Biochemist: The target is Metallo-beta-lactamase domain-containing protein 1 from Trichostrongylidae, possibly a single domain of it: IILYYIILYYIILHYTVGTISIDVPLKGSANQTNDGRYNFVATITLIQDGGKNILVDTGLGTDINGRMQLMNALEKHDLVPPNVDVVVTTHGHPDHAGGVHDFPDAVHYQGWYIHHHTTFNLSSLFEGDRHPLTENVHLMRSAGHSSDDVAVVVNDEKTMGTVIVAGDTFMRREDLDYPMMWKPLSANETEQARSRRNLICEAAWIIPGHGSPFQVTRQMRVQFRC

The starting nanobody is: QVQLVETGGGLVQPGGSLRLSCAASGFTFSKYILGWARQVPGKGLEWVSYIDIDGSTDYQDSVKGRFTISRDNAKSTVYLQMNSLKPEDTAVYYCATGGVGPLGGPGQLSWGQGTQVTVSS

Modelled complex:
Amino acid sequence: IILYYIILYYIILHYTVGTISIDVPLKGSANQTNDGRYNFVATITLIQDGGKNILVDTGLGTDINGRMQLMNALEKHDLVPPNVDVVVTTHGHPDHAGGVHDFPDAVHYQGWYIHHHTTFNLSSLFEGDRHPLTENVHLMRSAGHSSDDVAVVVNDEKTMGTVIVAGDTFMRREDLDYPMMWKPLSANETEQARSRRNLICEAAWIIPGHGSPFQVTRQMRVQFRC
Amino acid sequence: QVQLVETGGGLVQPGGSLRLSCAASGFTFSKYILGWARQVPGKGLEWVSYIDIDGSTDYQDSVKGRFTISRDNAKSTVYLQMNSLKPEDTAVYYCATGGVGPLGGPGQLSWGQGTQVTVSS
Repeated sequence: IILYYIILYYIILHYTVGTISIDVPLKGSANQTNDGRYNFVATITLIQDGGKNILVDTGLGTDINGRMQLMNALEKHDLVPPNVDVVVTTHGHPDHAGGVHDFPDAVHYQGWYIHHHTTFNLSSLFEGDRHPLTENVHLMRSAGHSSDDVAVVVNDEKTMGTVIVAGDTFMRREDLDYPMMWKPLSANETEQARSRRNLICEAAWIIPGHGSPFQVTRQMRVQFRC
Repeated sequence: QVQLVETGGGLVQPGGSLRLSCAASGFTFSKYILGWARQVPGKGLEWVSYIDIDGSTDYQDSVKGRFTISRDNAKSTVYLQMNSLKPEDTAVYYCATGGVGPLGGPGQLSWGQGTQVTVSS
């Protein structure tokens, strides 16, 4: 009898102990074409917490290959678009916001707006700097690259620490050393510099808008005067 | 074919001045950001300054107030005026142009061949 209850309790405990999952279905990139033009691909991030599926950015609507990569990545997690509960758009540039129409039934966050279908509400970002999504995931104001940029903060205390999906607040790891990678595109350089510092000082990992995830080092925290 | 040719390097005493020039060809100069980076002995490549198409500029903290970047679109030339030079400014200086944002890093830019600046007694 006691062994039976121990086994049943163990099974129940394993089913009720959720884990945070972070995947990057589309790693952002930038390439110069052979004819001197540019290809930009924005980072798309999938976060799973407490049974909620959160997608951060949706790519460019005319990027057929990127859209296929996103749909294939969702399928690998046994998801289809209706299974995405929340879509966060870090900012309104076409390469980040272009696929929101593929997720019409999700709750959408952009700037301080929340909407489901045509019904709109305001998030806590209207008056403050943070808005909770799930137990371990919240939004953070990170304006500067555009007027209303939002970062997604994931607290993964067990292994990775705090992971921040930064959008274009950080273009790539290298923009820490090469300001021409972010300043010329900034809507407000002073505000973006403040947002960049706030993210570096809080994060263990940054997922940038156009590059691979990178770990925040002690040297970076010194550079940003945390 | 993009070409960038730096001139004006040389040997100078601490406290001295040099003016670097970068002549550009093979692209529409007025539509591109131009910049300077330097390869310091024993260190990697580091940015120094850039100038945007509207003439706005930015500088690495260690050179602010001492270095001035400028551009002449009619001559397709970008300049770096370096004043109050220090031994720490000793490097090969490279002119660069190319993309913006994620394409503004060293692996994605077009570079000149470089000009040596040596600041020594």

Structural biologist: The structures here are models, and every effect on binding is a prediction drawn from them, not a measurement.

Biochemist: Numbering sequentially along each chain, what does p.Gly104Val in the nanobody's CDR3 do?

Structural biologist: The predicted effect is negative, so the starting design remains the running best. Gly104 only grazes target Met180 and Met181, and with valine the complex has no reliable pose. A branched side chain may restrict a loop conformation that glycine allows, though that is an inference.

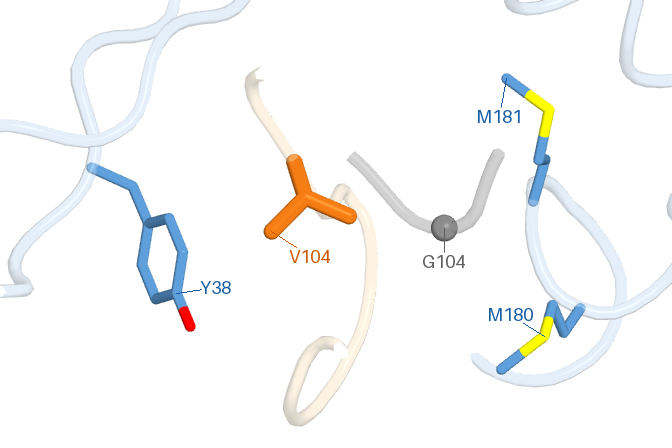
p.Gly104Val laid onto the earlier pose near target Tyr38, Met180 and Met181, with the old side chain gray, the new one orange and target residues blue. Each close-up shows one of several predicted models, with close polar atoms joined by dashes; only those that persist from model to model count as bonds in the text.

Biochemist: How about p.Tyr32His, in CDR1?

Structural biologist: Predicted affinity rises, and this becomes the running best. The tyrosine hardly reaches target Tyr38, whereas histidine rests against target Gln32 and Asn34 and hydrogen-bonds to the backbone of target Thr33. The pose shifts, bringing more of CDR1 to target Asn34: binder Phe27 packs against it, and binder Gly26 and Thr28 hydrogen-bond to it through their backbones. A smaller, polar ring seems to suit this polar stretch.

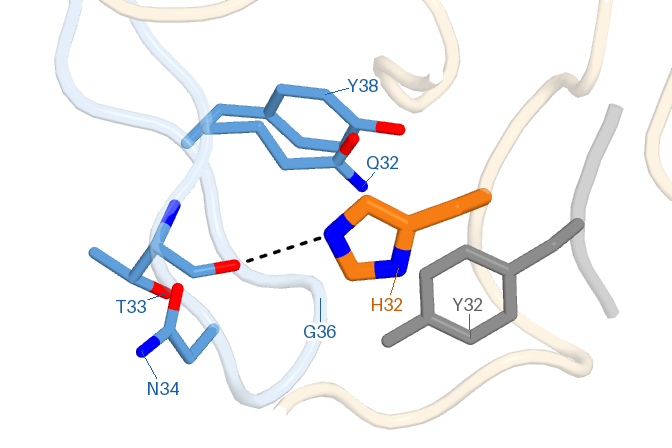
p.Tyr32His with target Gln32, Thr33, Asn34, Gly36 and Tyr38.

Biochemist: And p.Gly98Leu, in CDR3?

Structural biologist: That variant is predicted to bind more weakly, so it is dropped. Glycine only brushes target Gln32, while leucine packs against target Met181. But the pose moves, and binder Val100 loses its hold on target Tyr38 and Leu185. Here the new hydrophobic contact apparently fails to repay that loss.

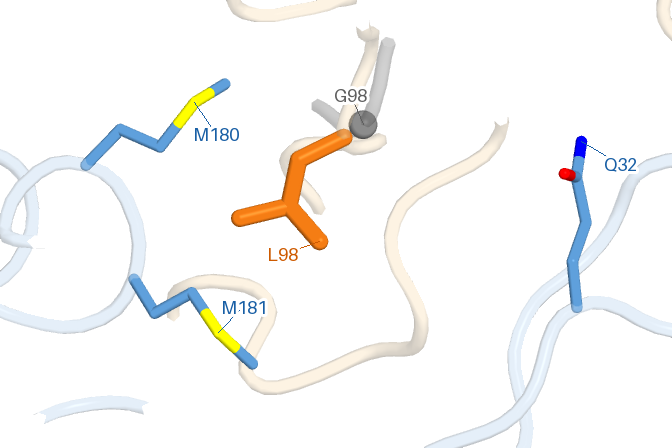
p.Gly98Leu with target Gln32, Met180 and Met181.

Biochemist: What happens with p.Phe27Ser in CDR1?

Structural biologist: The modelled interface deteriorates sharply, and phenylalanine stays. Its ring lies against target Asn34, and with serine no dependable pose emerges. A small polar group cannot replace that surface, and the ring may also support CDR1 itself, as it often does in nanobodies.

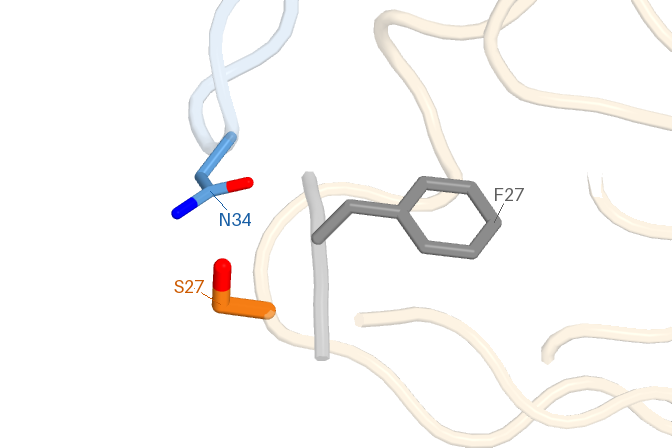
p.Phe27Ser with target Asn34.

Biochemist: What about p.Asp58Ser, in CDR2?

Structural biologist: Predicted affinity falls steeply, so the running best is unchanged. Asp58 forms a salt bridge with target Lys183, although it also sits near the like charge of target Glu189. Serine removes the charge, and the model no longer settles on a pose. I infer that the attraction to the lysine outweighs any repulsion from the glutamate.

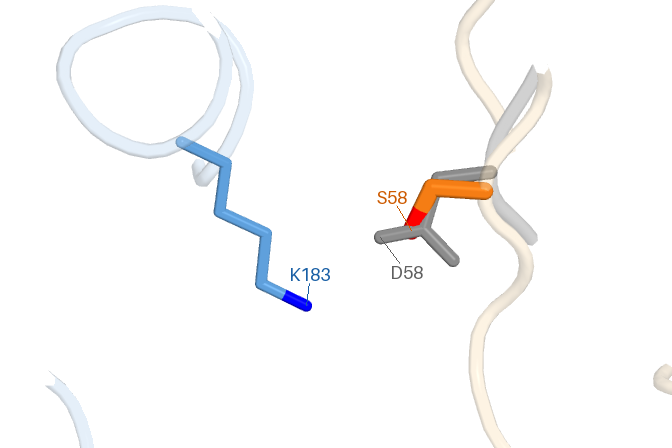
p.Asp58Ser with target Lys183.

Biochemist: The next round is p.Pro106Tyr, in CDR3.

Structural biologist: Predicted binding is essentially unchanged, and proline is retained. It makes only glancing contact with target Arg172. Tyrosine packs against target Ala30, Asn31 and Arg172, and its backbone hydrogen-bonds to that arginine. Meanwhile, binder Val100 comes away from target Tyr38 and Leu185, so gains and losses may cancel.

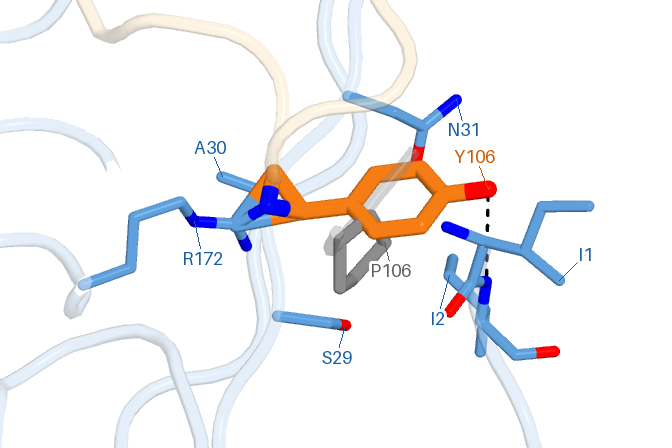
p.Pro106Tyr with target Ile1, Ile2, Ser29, Ala30, Asn31 and Arg172.

Biochemist: How does p.Gly99Trp in CDR3 fare?

Structural biologist: The modelled interface improves, making this the running best. Glycine offers a backbone hydrogen bond to target Gln32. Tryptophan instead spreads across target Ala30, Tyr38, Met171, Met181 and Leu185, a largely hydrophobic surface well suited to a broad ring. Binder Val100 again lets go of target Tyr38 and Leu185, but this time the new side chain covers both, which probably makes the loss affordable.

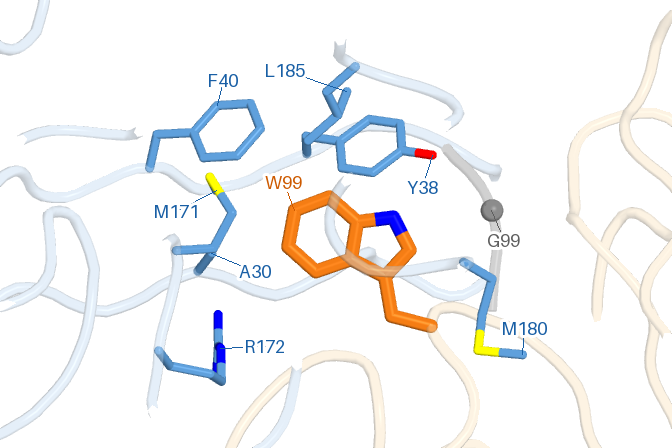
p.Gly99Trp, with the old binder laid onto the new pose, near target Ala30, Tyr38, Phe40, Met171, Arg172, Met180 and Leu185.

Biochemist: Back in CDR1, what does p.Phe27Ala do?

Structural biologist: It is predicted to bind far more weakly and is not kept. Alanine scarcely reaches target Asn34, where phenylalanine packs, and a new contact between binder Lys31 and target Asp35 does not compensate. Since both serine and alanine fare badly, the likely problem is the missing bulk rather than polarity.

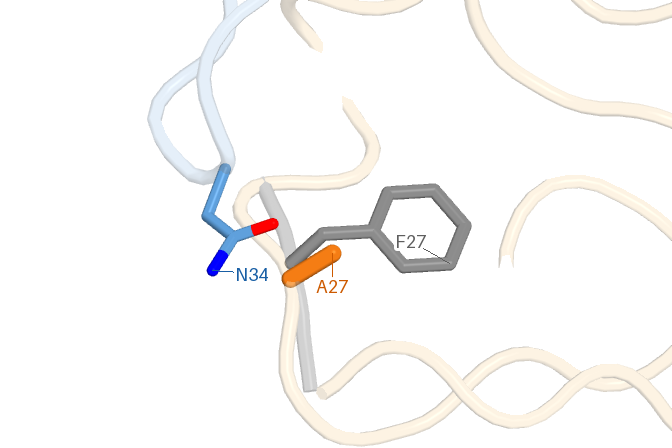
p.Phe27Ala with target Asn34.

Biochemist: And p.Gly105His, in CDR3?

Structural biologist: The predicted effect is negative, so the running best stands. Glycine has no consistent contact with the target, and histidine merely skims target Glu174. The contacts don't explain the drop, though in this pose the ring finds no real partner.

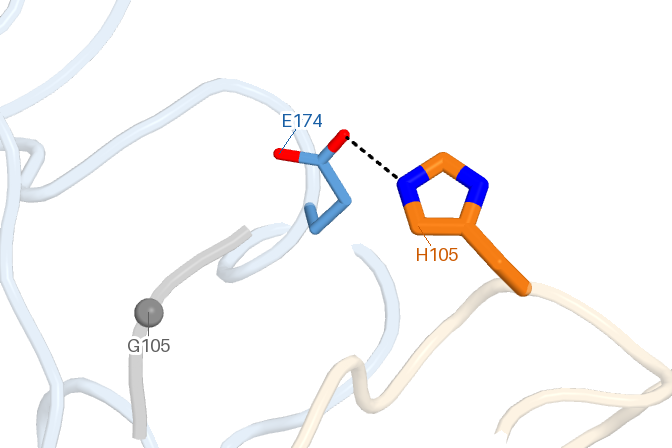
p.Gly105His, with the old binder laid onto the new pose, near target Glu174.

Biochemist: What about p.Asp52Asn + p.Ala96Leu + p.Gly104Ser, the first in CDR2 and the others in CDR3?

Structural biologist: Together they are predicted to bind more tightly, and all three enter the running best. Binder residue 52 lightly touches target Pro184 as either aspartate or asparagine, and residue 104 has no stable contact as glycine or serine. Leu96, however, reaches target Met180, which alanine does not. That hydrophobic pairing is a plausible contributor, but no swap is isolated, so none can take the credit. Position 104 evidently accepts a small, unbranched side chain in this setting.

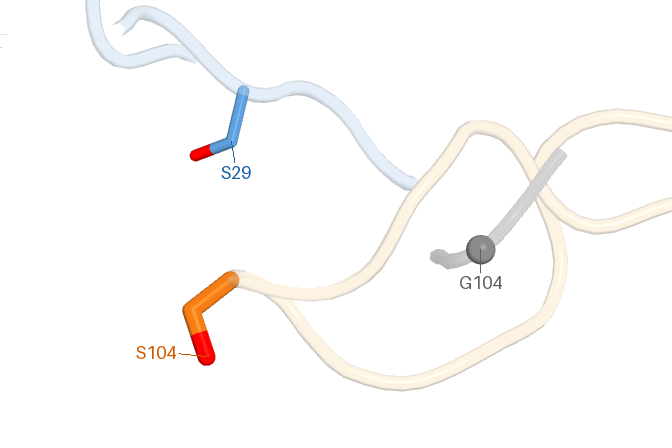
p.Gly104Ser, with the old binder laid onto the new pose, near target Ser29.

Biochemist: How does p.Leu34Glu in CDR1 turn out?

Structural biologist: Predicted affinity falls, and the swap is set aside. Leucine and glutamate both make only marginal contact with target Met180, so the effect looks indirect. The pose shifts: binder His32 gains a hydrogen bond to the backbone of target Gly36, and binder Trp99 meets target Phe40. In exchange, binder Phe27 and Thr28 lose target Asn34, and Thr28 also leaves target Asp35. In this design the trade seems unfavorable.

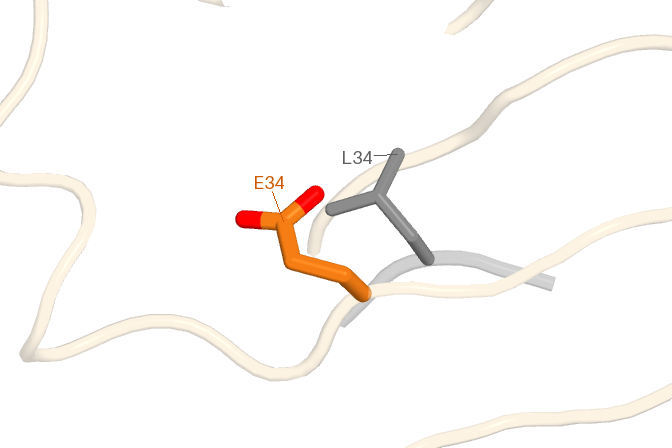
p.Leu34Glu, with no target residue close enough to be drawn.

Biochemist: What if the swaps are combined as p.Leu34Glu + p.Gly98Leu + p.Gly105His?

Structural biologist: The predicted effect is positive, and the combination becomes the running best, although each swap alone lowers predicted affinity in its own round. Binder Glu34 still only grazes target Met180. Leu98 packs against target Met180 and Met181, where glycine only brushes target Gln32 and Met180. His105 lies against target Phe40 and hydrogen-bonds to target Asp95, replacing faint contacts with target Ser29 and Arg172.

The pose shifts, and binder Phe27 and Thr28 lose the same contacts as in the previous round. But binder Asn52 now packs against target Pro184, and binder Trp99 against target Arg37 and Phe40. My inference is that this arrangement gives the larger CDR3 side chains partners that repay the CDR1 losses. The leucine and histidine swaps also sit in a different background from their solo rounds, so the contributions cannot be separated.

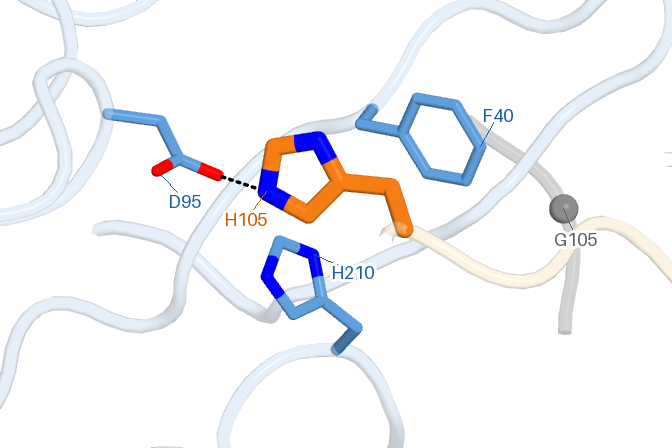
p.Gly105His, with the old binder laid onto the new pose, near target Phe40, Asp95 and His210.

Biochemist: What does p.Trp99Ile do in CDR3?

Structural biologist: Predicted affinity falls a long way, so tryptophan stays. It spans target Arg37, Tyr38 and Phe40, while isoleucine keeps only Tyr38. The loop's other contacts change too. Binder Leu103 leaves target His93, Ser104 loses its hydrogen bond to the backbone of target Leu185, and Gln108 stops packing against target Tyr38. New contacts from binder Pro102, His105 and Pro106 to target Phe40, His210 and Met181, respectively, do not make up for it. Hydrophobicity alone seems insufficient without the ring's breadth.

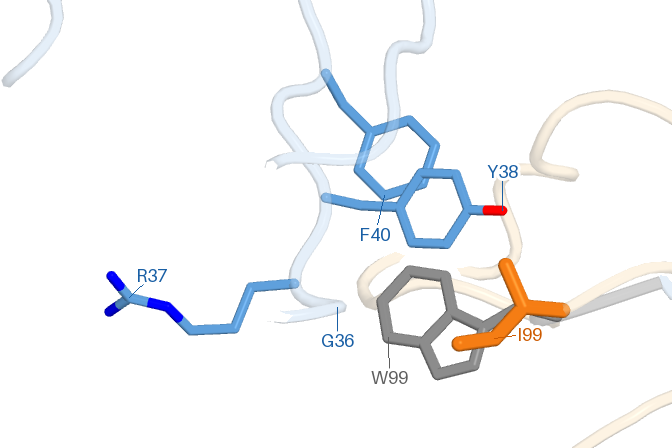
p.Trp99Ile with target Gly36, Arg37, Tyr38 and Phe40.

Biochemist: And p.Ile33Val, in CDR1?

Structural biologist: The modelled interface deteriorates, so isoleucine is kept. Both side chains pack against target Met180 and Pro184, and the only other change is that binder Asp58 is no longer close to target Glu189, which should not hurt. The contacts leave this unexplained; perhaps the smaller valine fills the space less well.

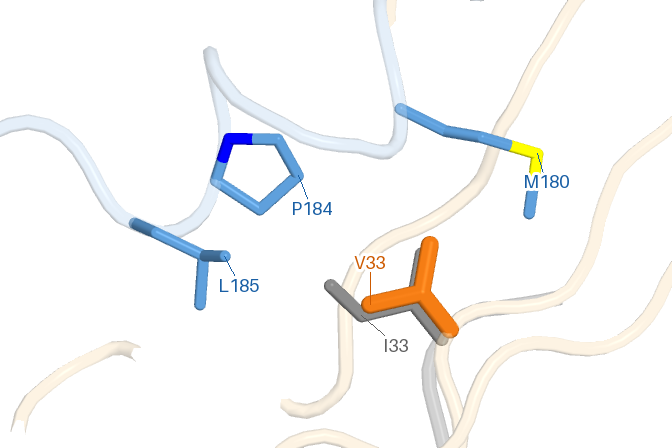
p.Ile33Val with target Met180, Pro184 and Leu185.

Biochemist: Which design is best overall?

Structural biologist: The one carrying p.Tyr32His + p.Leu34Glu + p.Asp52Asn + p.Ala96Leu + p.Gly98Leu + p.Gly99Trp + p.Gly104Ser + p.Gly105His. It is predicted to bind far more tightly than the start, with a confidently modelled interface. Its sequence is: QVQLVETGGGLVQPGGSLRLSCAASGFTFSKHIEGWARQVPGKGLEWVSYINIDGSTDYQDSVKGRFTISRDNAKSTVYLQMNSLKPEDTAVYYCLTLWVGPLSHPGQLSWGQGTQVTVSS

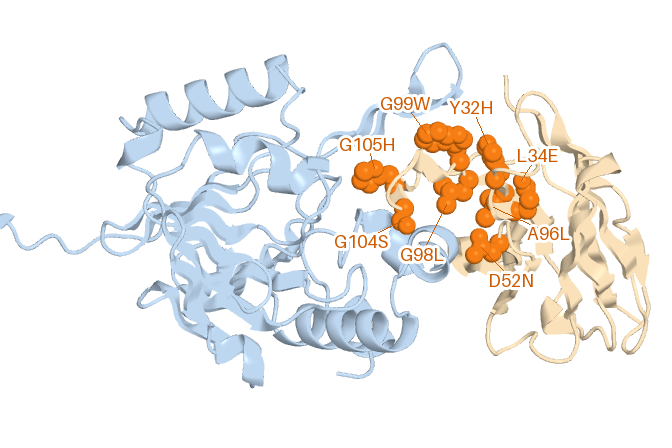
The whole final complex, with the target pale blue, the binder pale orange and side chains that differ from the start as orange spheres.

Biochemist: So what does this target want from a binder?

Structural biologist: The predictions favor hydrophobic cover over target Tyr178, Pro179, Met180, Met181, Pro184 and Leu185. The binder supplies it with aromatic Trp47, Tyr50 and Trp111 and aliphatic Ile33, Leu96, Leu98, Val100 and Leu109. They also favor a broad aromatic ring at binder position 99, against target Arg37, Tyr38 and Phe40, and an acidic side chain at 58, facing target Lys183.

CDR3 adds polar anchors: His105 to target Asp95, Ser104 to the backbone of target Leu185, Gln108 to target Ala30 and Tyr38, and the backbones of Pro106 and Gly107 to target Arg172. Histidine is preferred over tyrosine at binder position 32, at least in the early pose.

The models argue against shrinking binder Trp99, Ile33 or Phe27, though Phe27 is varied only before it loses its target contact. They also disfavor serine at 58 and valine at 104. Binder Glu34, Leu98 and His105 are favored here only as a set, so a swap that lowers predicted affinity alone may still help once its neighbors and the pose change.